Designing a minibinder for a DUF4154 domain-containing protein

The target is a DUF4154 domain-containing protein from Flexibacter flexilis DSM 6793.

Target sequence: MKKHLQIIFTIILFSFNSYAQNSDHKFHSVFIMNFIKYIQWPNVNSDFVIGVLGNADIVEELERSVANKNVSGQKIIVKTFDKVSDIDNCQVLYIPQGKSKLLADVITKVSGKNTLIITEKSGLADKGSGINFVLKDGRWKFELNKDATEKAGLKVSSDLLRLAILI

Starting binder: MPTPEDAKEYLRNFAGALEAFGESLEPLSAFESLAEDAEEFLRLLRRYDRAAFESYLRYLESQERPVFRRAAARFRRIP

A model of the two together, with the target as the first chain:
């Protein structure tokens, strides 16, 4: 009786949370595809790699978003890295919120590379992430650290700069 | 089991995506998935919170950029 009501209530809460997180991943995936369109990477002579640190739920949405897409004639692929030491060639590196503490290590690992670091936790754009997702007034927006993107050797379009919250 | 509040949250995010990237979103295959989900949430609002449904569509129609008006036109045609 009371146990059945508790079980039903718990199941409803799980469904609600899962649905909300799935929607966020769809929006973030679409934003990332637009960042790729509005940012110029030097010397993309092979697959354009979107790296994800760890086993994050966004991977499925990213793989769907990149299907049959090219950047400068190169295929766009998604690659996961279990840990910082596994990170290799990628043009984008997405750090899920649960891995946010690793930002400094990731910056060191990709130093001197043309890697756009993307994060989703308050304050990380100030700490050297190139782009950081923020929720503002119930809408996803993004912060852009111009110094960080320049250090990565990336050219950001003026259109993207106007849409960003500049850090 | 989405609620009217889930619908409002999703639809706010959809409008935000249109605001940020509207013209570059439409060619993406992922945009169609986002728009289909928005239609499902709008059906939910039309049934359970018609004022919110009409308010959302009027918001889209009030925007000057054609991408908002195309989305509103699409959503007005939901069966």
């Amino acid at each position: 009786m009371k146990k059945h009501l508790q079980i039903i209530f718990t199941i409803i809460l799980f469904s609600f949370n899962s649905y909300a997180q799935n929607s966020d991943h769809k929006f973030h995936s679409v934003f990332i595809m637009n960042f790729i369109k509005y940012i110029q990477w030097p010397n993309v002579n092979s697959d354009f790699v979107i790296g994800v640190l760890g086993n994050a739920d966004i991977v499925e949405e990213l793989e769907r978003s990149v299907a049959n897409k090219n950047v400068s004639g190169q295929k766009i692929i998604v690659k996961t890295f279990d840990k910082v030491s596994d990170i290799d060639n990628c043009q984008v590196l997405y750090i899920p919120q649960g891995k946010s503490k690793l930002l400094a290590d990731v910056i060191t690992k990709v130093s001197g590379k043309n890697t756009l670091i993307i994060t989703e936790k308050s304050g990380l754009a100030d700490k050297g992430s190139g782009i950081n997702f923020v929720l503002k007034d119930g809408r996803w927006k993004f912060e852009l650290n111009k110094d960080a993107t320049e250090k990565a050797g990336l050219k950001v379009s003026s259109d993207l700069l106007r849409l960003a919250i500049l850090i | 089991m989405p609620t009217p509040e889930d619908a409002k949250e999703y639809l706010r995010n959809f409008a935000g995506a249109l605001e940020a990237f509207g013209e570059s979103l439409e060619p993406l295959s992922a945009f169609e998935s986002l728009a289909e989900d928005a239609e499902e949430f709008l059906r939910l609002l039309r049934r359970y919170d018609r004022a919110a449904f009409e308010s959302y569509l009027r918001y889209l129609e009030s925007q000057e950029r054609p991408v908002f008006r195309r989305a509103a036109a699409r959503f007005r045609r939901i069966p």

All structures and binding effects described here are computed predictions, not laboratory measurements.

Candidate 1. The binder receives Asn13→Ser and Leu34→Val. Asn13 rests on target Phe27 and hydrogen-bonds to the backbone of target Trp140, while Leu34 lies against target Lys26, Phe27 and Val30. The candidate ranks far worse than the starting design, which remains the incumbent. No reliable pose emerges. Both replacements are shorter and may fall short of their partners, but their effects cannot be separated.

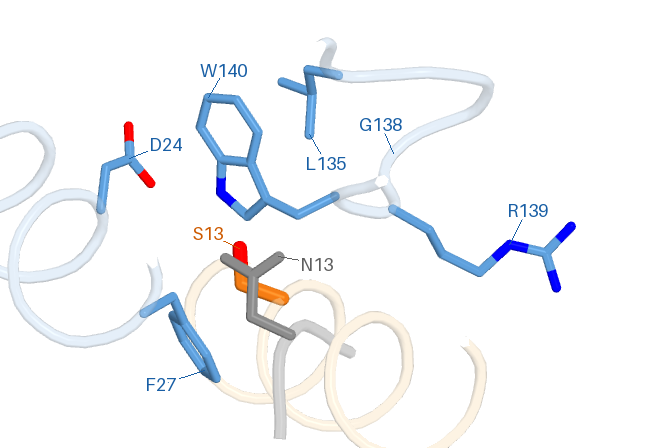
Asn13→Ser near target Phe27 and Trp140, with the old side chain gray, the new one orange and target residues blue. Throughout, dashed lines are the polar contacts of just the one model drawn; some don't hold up in repeat predictions, and the text doesn't count them.

Candidate 2. Leu34→Trp alone alters the binder's contact with target Lys26, Phe27 and Val30. It is expected to hurt badly and is dropped. The binder has no dependable placement, perhaps because the broad, rigid indole cannot fit a space that suits leucine.

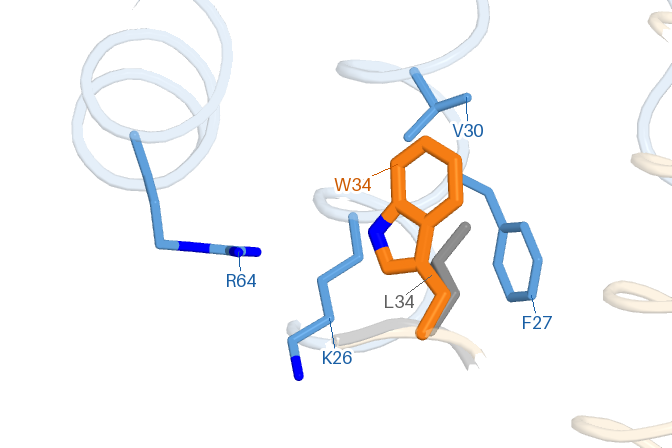
Leu34→Trp, laid onto the incumbent's pose beside target Lys26, Phe27 and Val30.

Candidate 3. Phe21→Lys, Ser33→Lys and Phe41→Leu come together. In the incumbent, Phe21 meets target Phe31, Asn34, Leu160 and Leu163, Ser33 hydrogen-bonds to target Lys26, and Phe41 leans on target Tyr19. This set ranks far worse and leaves the pose uncertain. Burying a charge in a greasy patch and placing lysine beside lysine are both plausible costs.

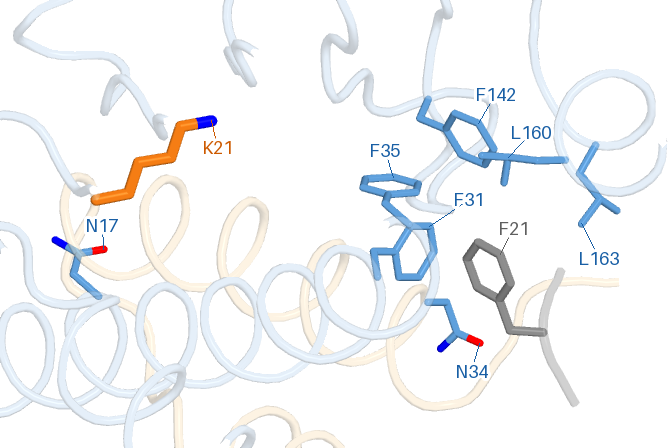
Phe21→Lys, laid onto the incumbent's pose near target Phe31, Asn34, Leu160 and Leu163.

Candidate 4. The changes are Tyr10→Leu, Asn13→Phe and Phe21→Ala. Tyr10 touches target Ser23 and Phe27, Asn13 bonds to the target's Trp140 backbone, and Phe21 covers the patch around target Phe31. Together they are expected to hurt greatly, and the starting design stays. No convincing complex forms. Losing aromatic surface or the hydrogen-bonding amide could each be responsible.

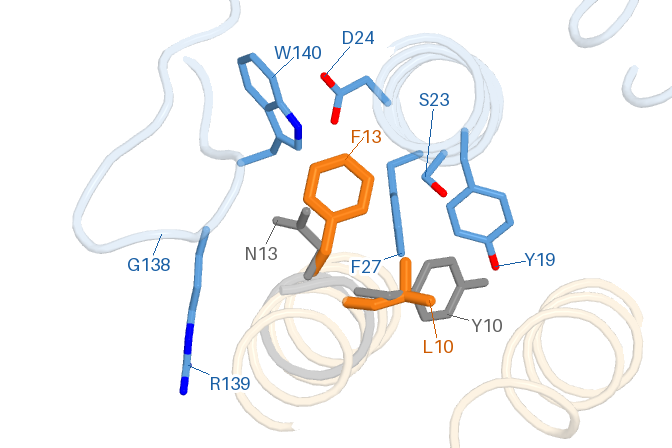
Asn13→Phe and Tyr10→Leu, laid onto the incumbent's pose near target Ser23, Phe27 and Trp140.

Candidate 5. Ala20→Met lengthens a residue in the binder's first helix that only grazes target Leu163. It ranks far better and becomes the incumbent. Methionine reaches target Phe31, Lys141, Phe142 and Leu163, although binder Phe14 loses touch with target Phe27. The flexible, nonpolar chain probably fills a hollow that alanine leaves empty.

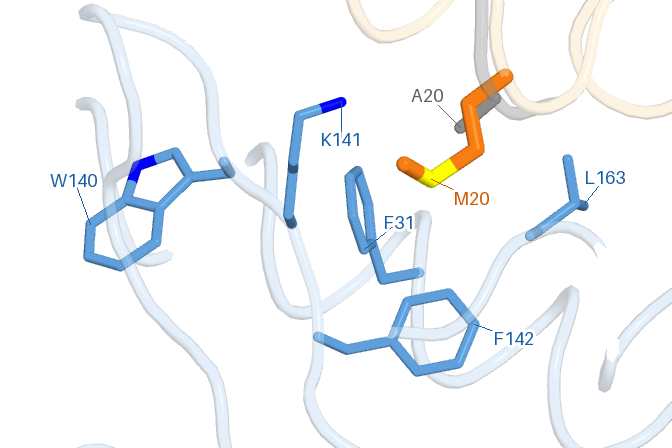
Ala20→Met among target Phe31, Lys141, Phe142 and Leu163.

Candidate 6. Met20→Ile replaces the side chain now touching target Phe31, Lys141, Phe142 and Leu163. The result ranks worse, so methionine is kept. Isoleucine misses Phe142 while holding the other contacts. It branches close to the backbone and is shorter, which suggests that this hollow rewards reach as well as hydrophobicity.

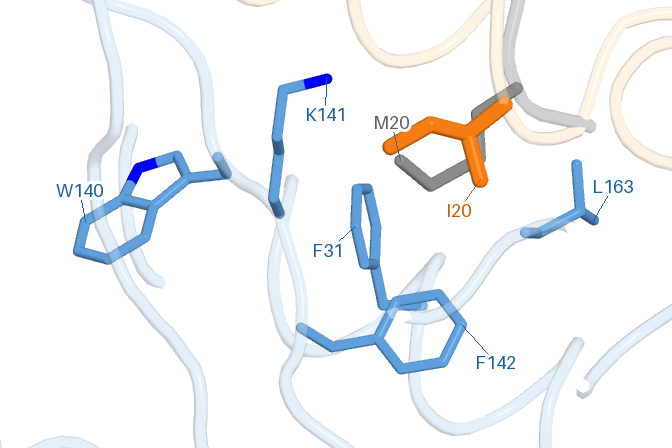
Met20→Ile beside target Phe31, Phe142 and Leu163.

Candidate 7. Glu9→Gln is paired with Asn13→Val. Glu9 merely brushes target Gly138, whereas Asn13 lies against target Phe27, Arg139 and Trp140 and hydrogen-bonds to the backbone at Gly138 and Trp140. The pair is expected to hurt severely and is discarded. Gln9 has no lasting contact, and Val13 retains only Phe27. Valine's side chain cannot form hydrogen bonds, making it the likelier cause, though it is not tried alone.

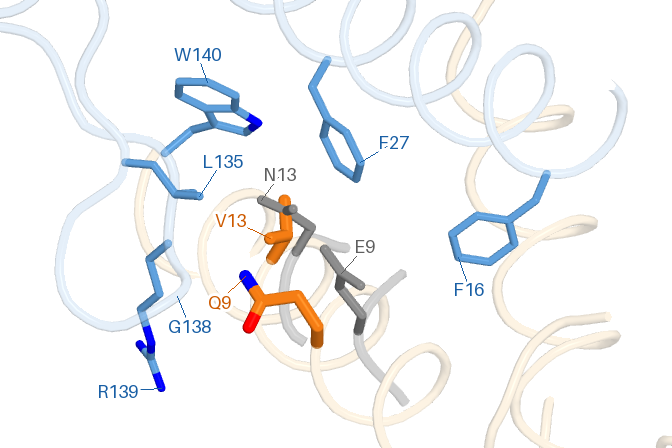
Asn13→Val and Glu9→Gln near target Phe27, Gly138, Arg139 and Trp140.

Candidate 8. Leu28→Asn changes a binder loop residue that rests on target Met33. The candidate ranks about level with the incumbent and is not adopted. Asparagine finds no steady partner, so the leucine contact seems to be worth little in this version of the loop.

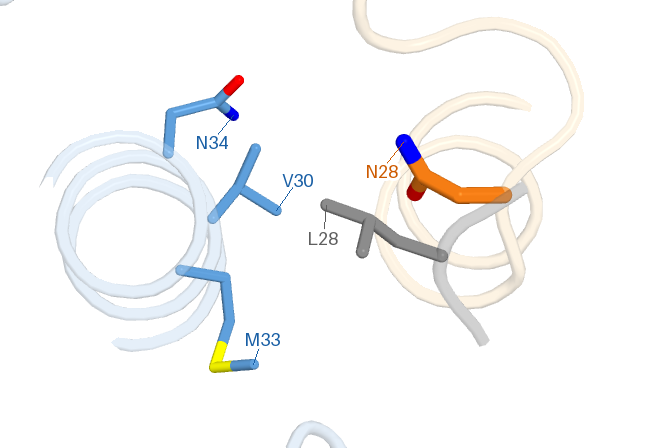
Leu28→Asn near target Val30 and Met33.

Candidate 9. Pro27→Asp and Ser29→Pro flank that leucine. Pro27 scarcely reaches target Lys69, and Ser29 hydrogen-bonds to the backbone of target Arg64. These changes are expected to help, and both are carried forward. Asp27 makes no steady contact, Pro29 settles against Lys69, and binder Leu28 now also meets target Val30. Binder Glu9 comes near the like charge of target Asp24. Proline often suits the start of a helix and may reposition the loop here, but the credit belongs to the pair.

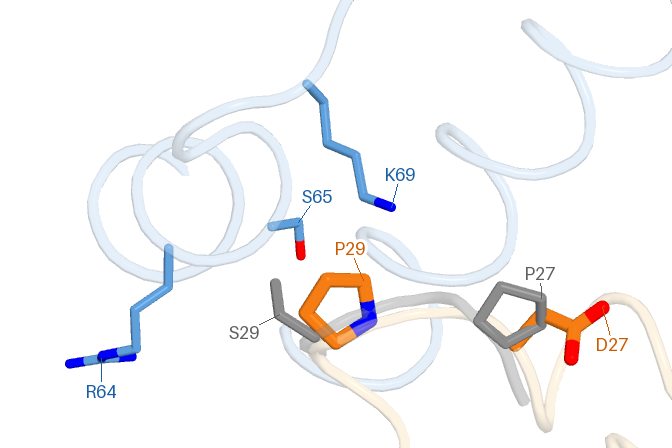
Ser29→Pro and Pro27→Asp near target Arg64, Ser65 and Lys69.

Candidate 10. This candidate carries Met1→Gly, Phe21→Asp and Tyr59→Ile. Met1 has no regular partner, Tyr59 skims target Arg139, and Phe21 sits against target Phe31, Asn34 and Leu163. It ranks far worse, with no trustworthy pose, and is set aside. The probable cost is a carboxylate on a largely nonpolar surface, consistent with the earlier candidates that remove Phe21.

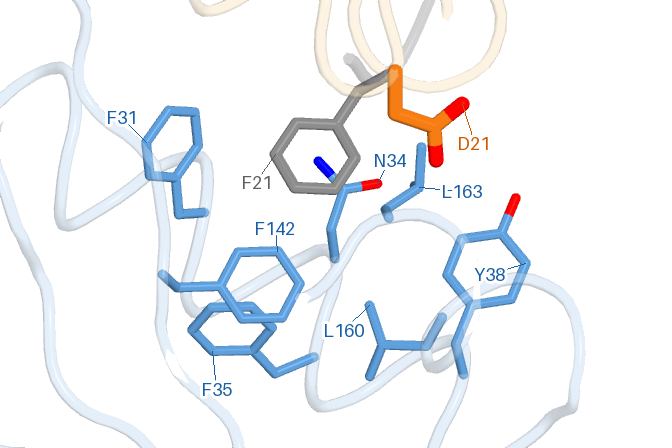
Phe21→Asp near target Phe31, Asn34 and Leu163.

Candidate 11. Phe14→Tyr accompanies Ser24→Ala. In the current incumbent, Phe14 touches target Phe27, while Ser24 hydrogen-bonds to target Asn34 and Lys37 and rests on target Tyr38. The combination is expected to hurt and is not kept. Tyr14 only grazes Phe27, and Ala24 retains just Tyr38. Binder Asp27 gains a salt bridge to Lys37, but this apparently cannot offset the lost hydrogen bonds and looser ring packing.

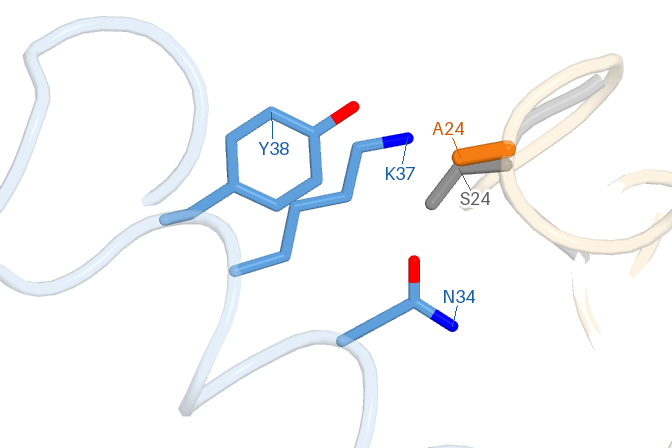
Ser24→Ala beside target Asn34, Lys37 and Tyr38.

Candidate 12. Glu19→Pro and Leu28→Thr replace a salt-bridge partner of target Arg139 and a contact with target Val30 and Met33. The design ranks far worse, leaving the incumbent in place. Pro19 just brushes target Leu163, and Thr28 holds nothing steadily. Neighboring contacts shift too, with binder Phe21 leaving Leu163 and binder Ser24 losing its bond to target Asn34. Besides removing a charge, proline may distort the first helix.

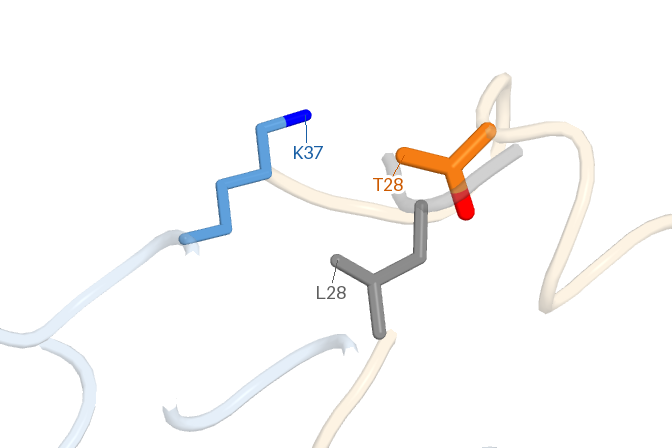
Leu28→Thr near target Lys37, with the old binder laid onto the new pose.

Candidate 13. Leu28→Asn returns, now in the loop containing Asp27 and Pro29, where leucine touches both Val30 and Met33 of the target. This time it ranks worse, and leucine stays. Asparagine keeps Val30 and hydrogen-bonds to target Ser65, but gives up Met33, while binder Ser24 slips off target Tyr38. Leucine seems to matter more in the remodelled loop, so the same change can fare differently as its neighbors change.

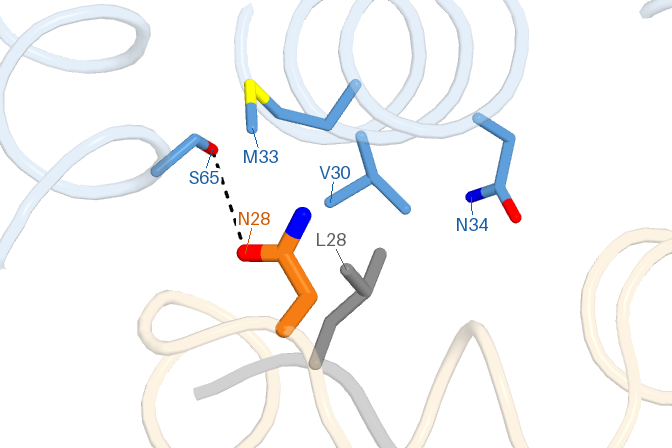
Leu28→Asn among target Val30, Met33 and Ser65.

Candidate 14. The changes are Tyr10→Phe, Ala17→Leu and Ser33→Asp. Tyr10 contacts target Ser23 and Phe27, Ala17 touches the same Phe27, and Ser33 hydrogen-bonds to target Lys26. The trio is expected to help and forms the new incumbent. Phe10 keeps Phe27, and Leu17 spreads across target Phe27, Val30 and Phe31. Asp33 lies against Lys26 and forms a salt bridge with target Arg64, despite the like charge of target Glu61 nearby. Binder Asp27 also pairs with target Lys69. Fuller nonpolar packing and better charge pairing may both contribute, but no change is isolated.

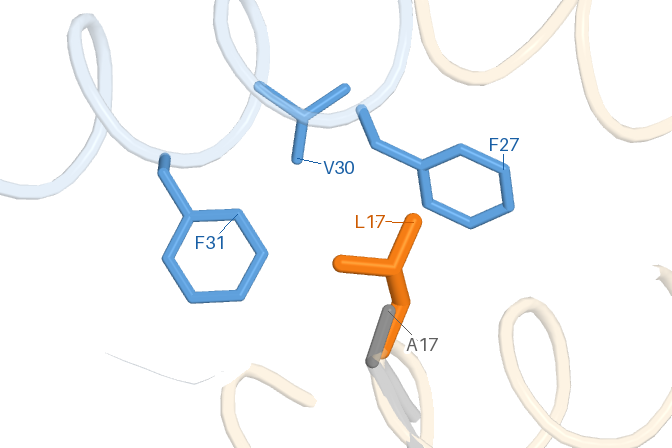
Ala17→Leu against target Phe27, Val30 and Phe31.

Candidate 15. Met1→Gly is combined with Leu28→Asn. Met1 lightly touches target Ile12, and Leu28 still rests on target Val30 and Met33. The pair ranks worse and is dropped. Gly1 has no stable contact, Asn28 makes only glancing ones, and binder Pro29 leaves target Ser65. The loss of leucine is the likelier reason, given candidate 13.

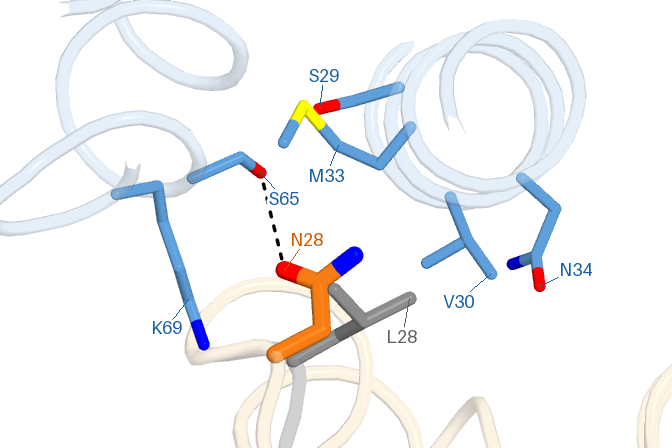
Leu28→Asn near target Val30, Met33, Ser65 and Lys69.

Candidate 16. Glu9→Arg reverses the charge of a binder residue that hardly reaches target Gly138. It is expected to make little difference, and Glu9 is retained. Arginine brushes Gly138 just as lightly, suggesting that this position is peripheral.

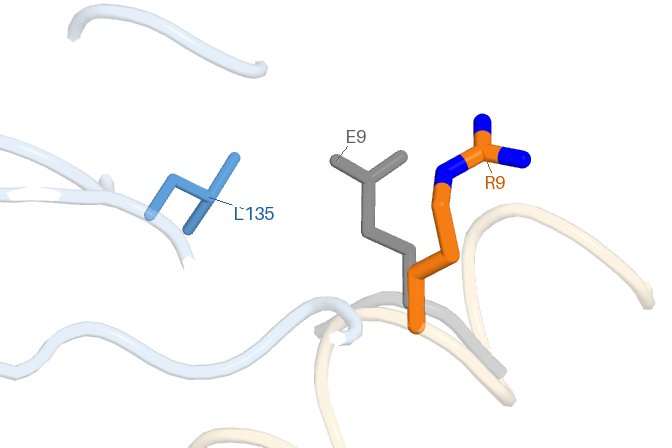
Glu9→Arg near target Leu135.

Candidate 17. Leu28→Asn comes with Ala30→Tyr and Phe41→Trp. On the target, Leu28 touches Val30 and Met33, Ala30 touches Glu61, and Phe41 touches Tyr19. The candidate ranks far worse and is not adopted. Asn28 keeps only Val30, and Trp41 stays on Tyr19. Tyr30 hydrogen-bonds to Glu61 and reaches target Lys26 and Arg64, but binder Asp27 loses its salt bridge to target Lys69, and binder Pro29 and Asp33 lose packing against Arg64 and Lys26, respectively. The bulky tyrosine may make its new contacts at its neighbors' expense, though the other changes could share the blame.

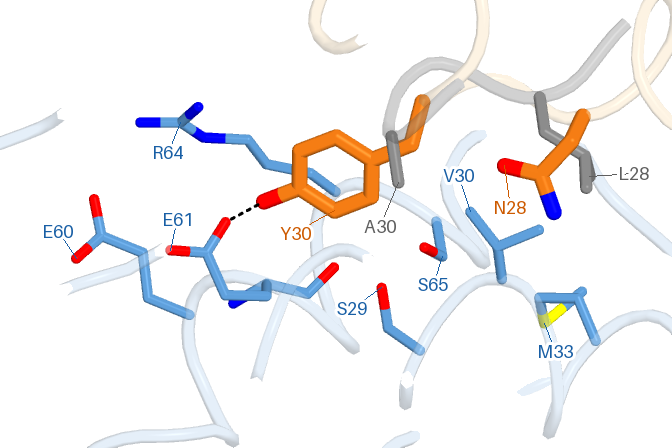
Ala30→Tyr and Leu28→Asn near target Val30, Met33, Glu61 and Arg64.

The best design overall is candidate 14. It carries Tyr10→Phe, Ala17→Leu, Ala20→Met, Pro27→Asp, Ser29→Pro and Ser33→Asp, has a confidently predicted interface, and ranks far better than the start.

Final binder: MPTPEDAKEFLRNFAGLLEMFGESLEDLPAFEDLAEDAEEFLRLLRRYDRAAFESYLRYLESQERPVFRRAAARFRRIP

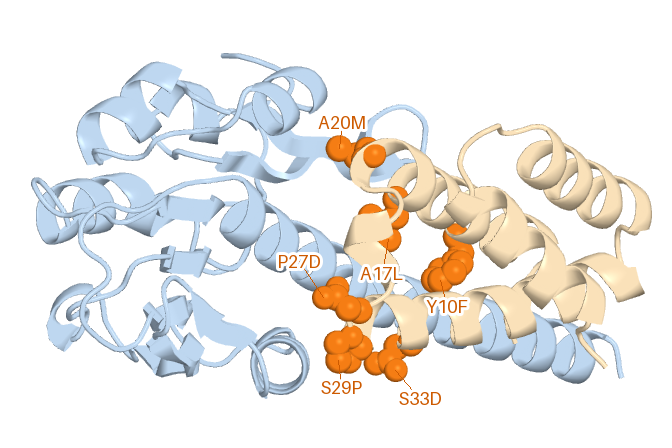
The final complex, with the target pale blue, the binder pale orange and the side chains that differ from the start as orange spheres.

The predictions favor a binder that covers the target's nonpolar surface at Phe27, Val30, Phe31, Phe142 and Leu163. The clearest preference is for a long, flexible side chain at binder position 20, where methionine outranks isoleucine and, by a wide margin, alanine. Around it, the best design uses aromatic rings at 10 and 21 and leucines at 17 and 34, with Leu28 covering target Val30 and Met33 once Asp27 and Pro29 are in place.

Polar contacts border this core. The predictions favor keeping binder Asn13 for the target backbone at Gly138 and Trp140, and binder Ser24 for target Asn34. Acidic side chains at binder positions 19, 27, 33 and 37 meet target Arg139, Lys69, Arg64 and Lys26, respectively, although none is tested alone.

The predictions disfavor tryptophan at binder position 34 and asparagine at 28 in the remodelled loop. On the weaker evidence of combined changes, they also argue against charge at 21, losing the amide at 13, proline at 19 and bulk at 30.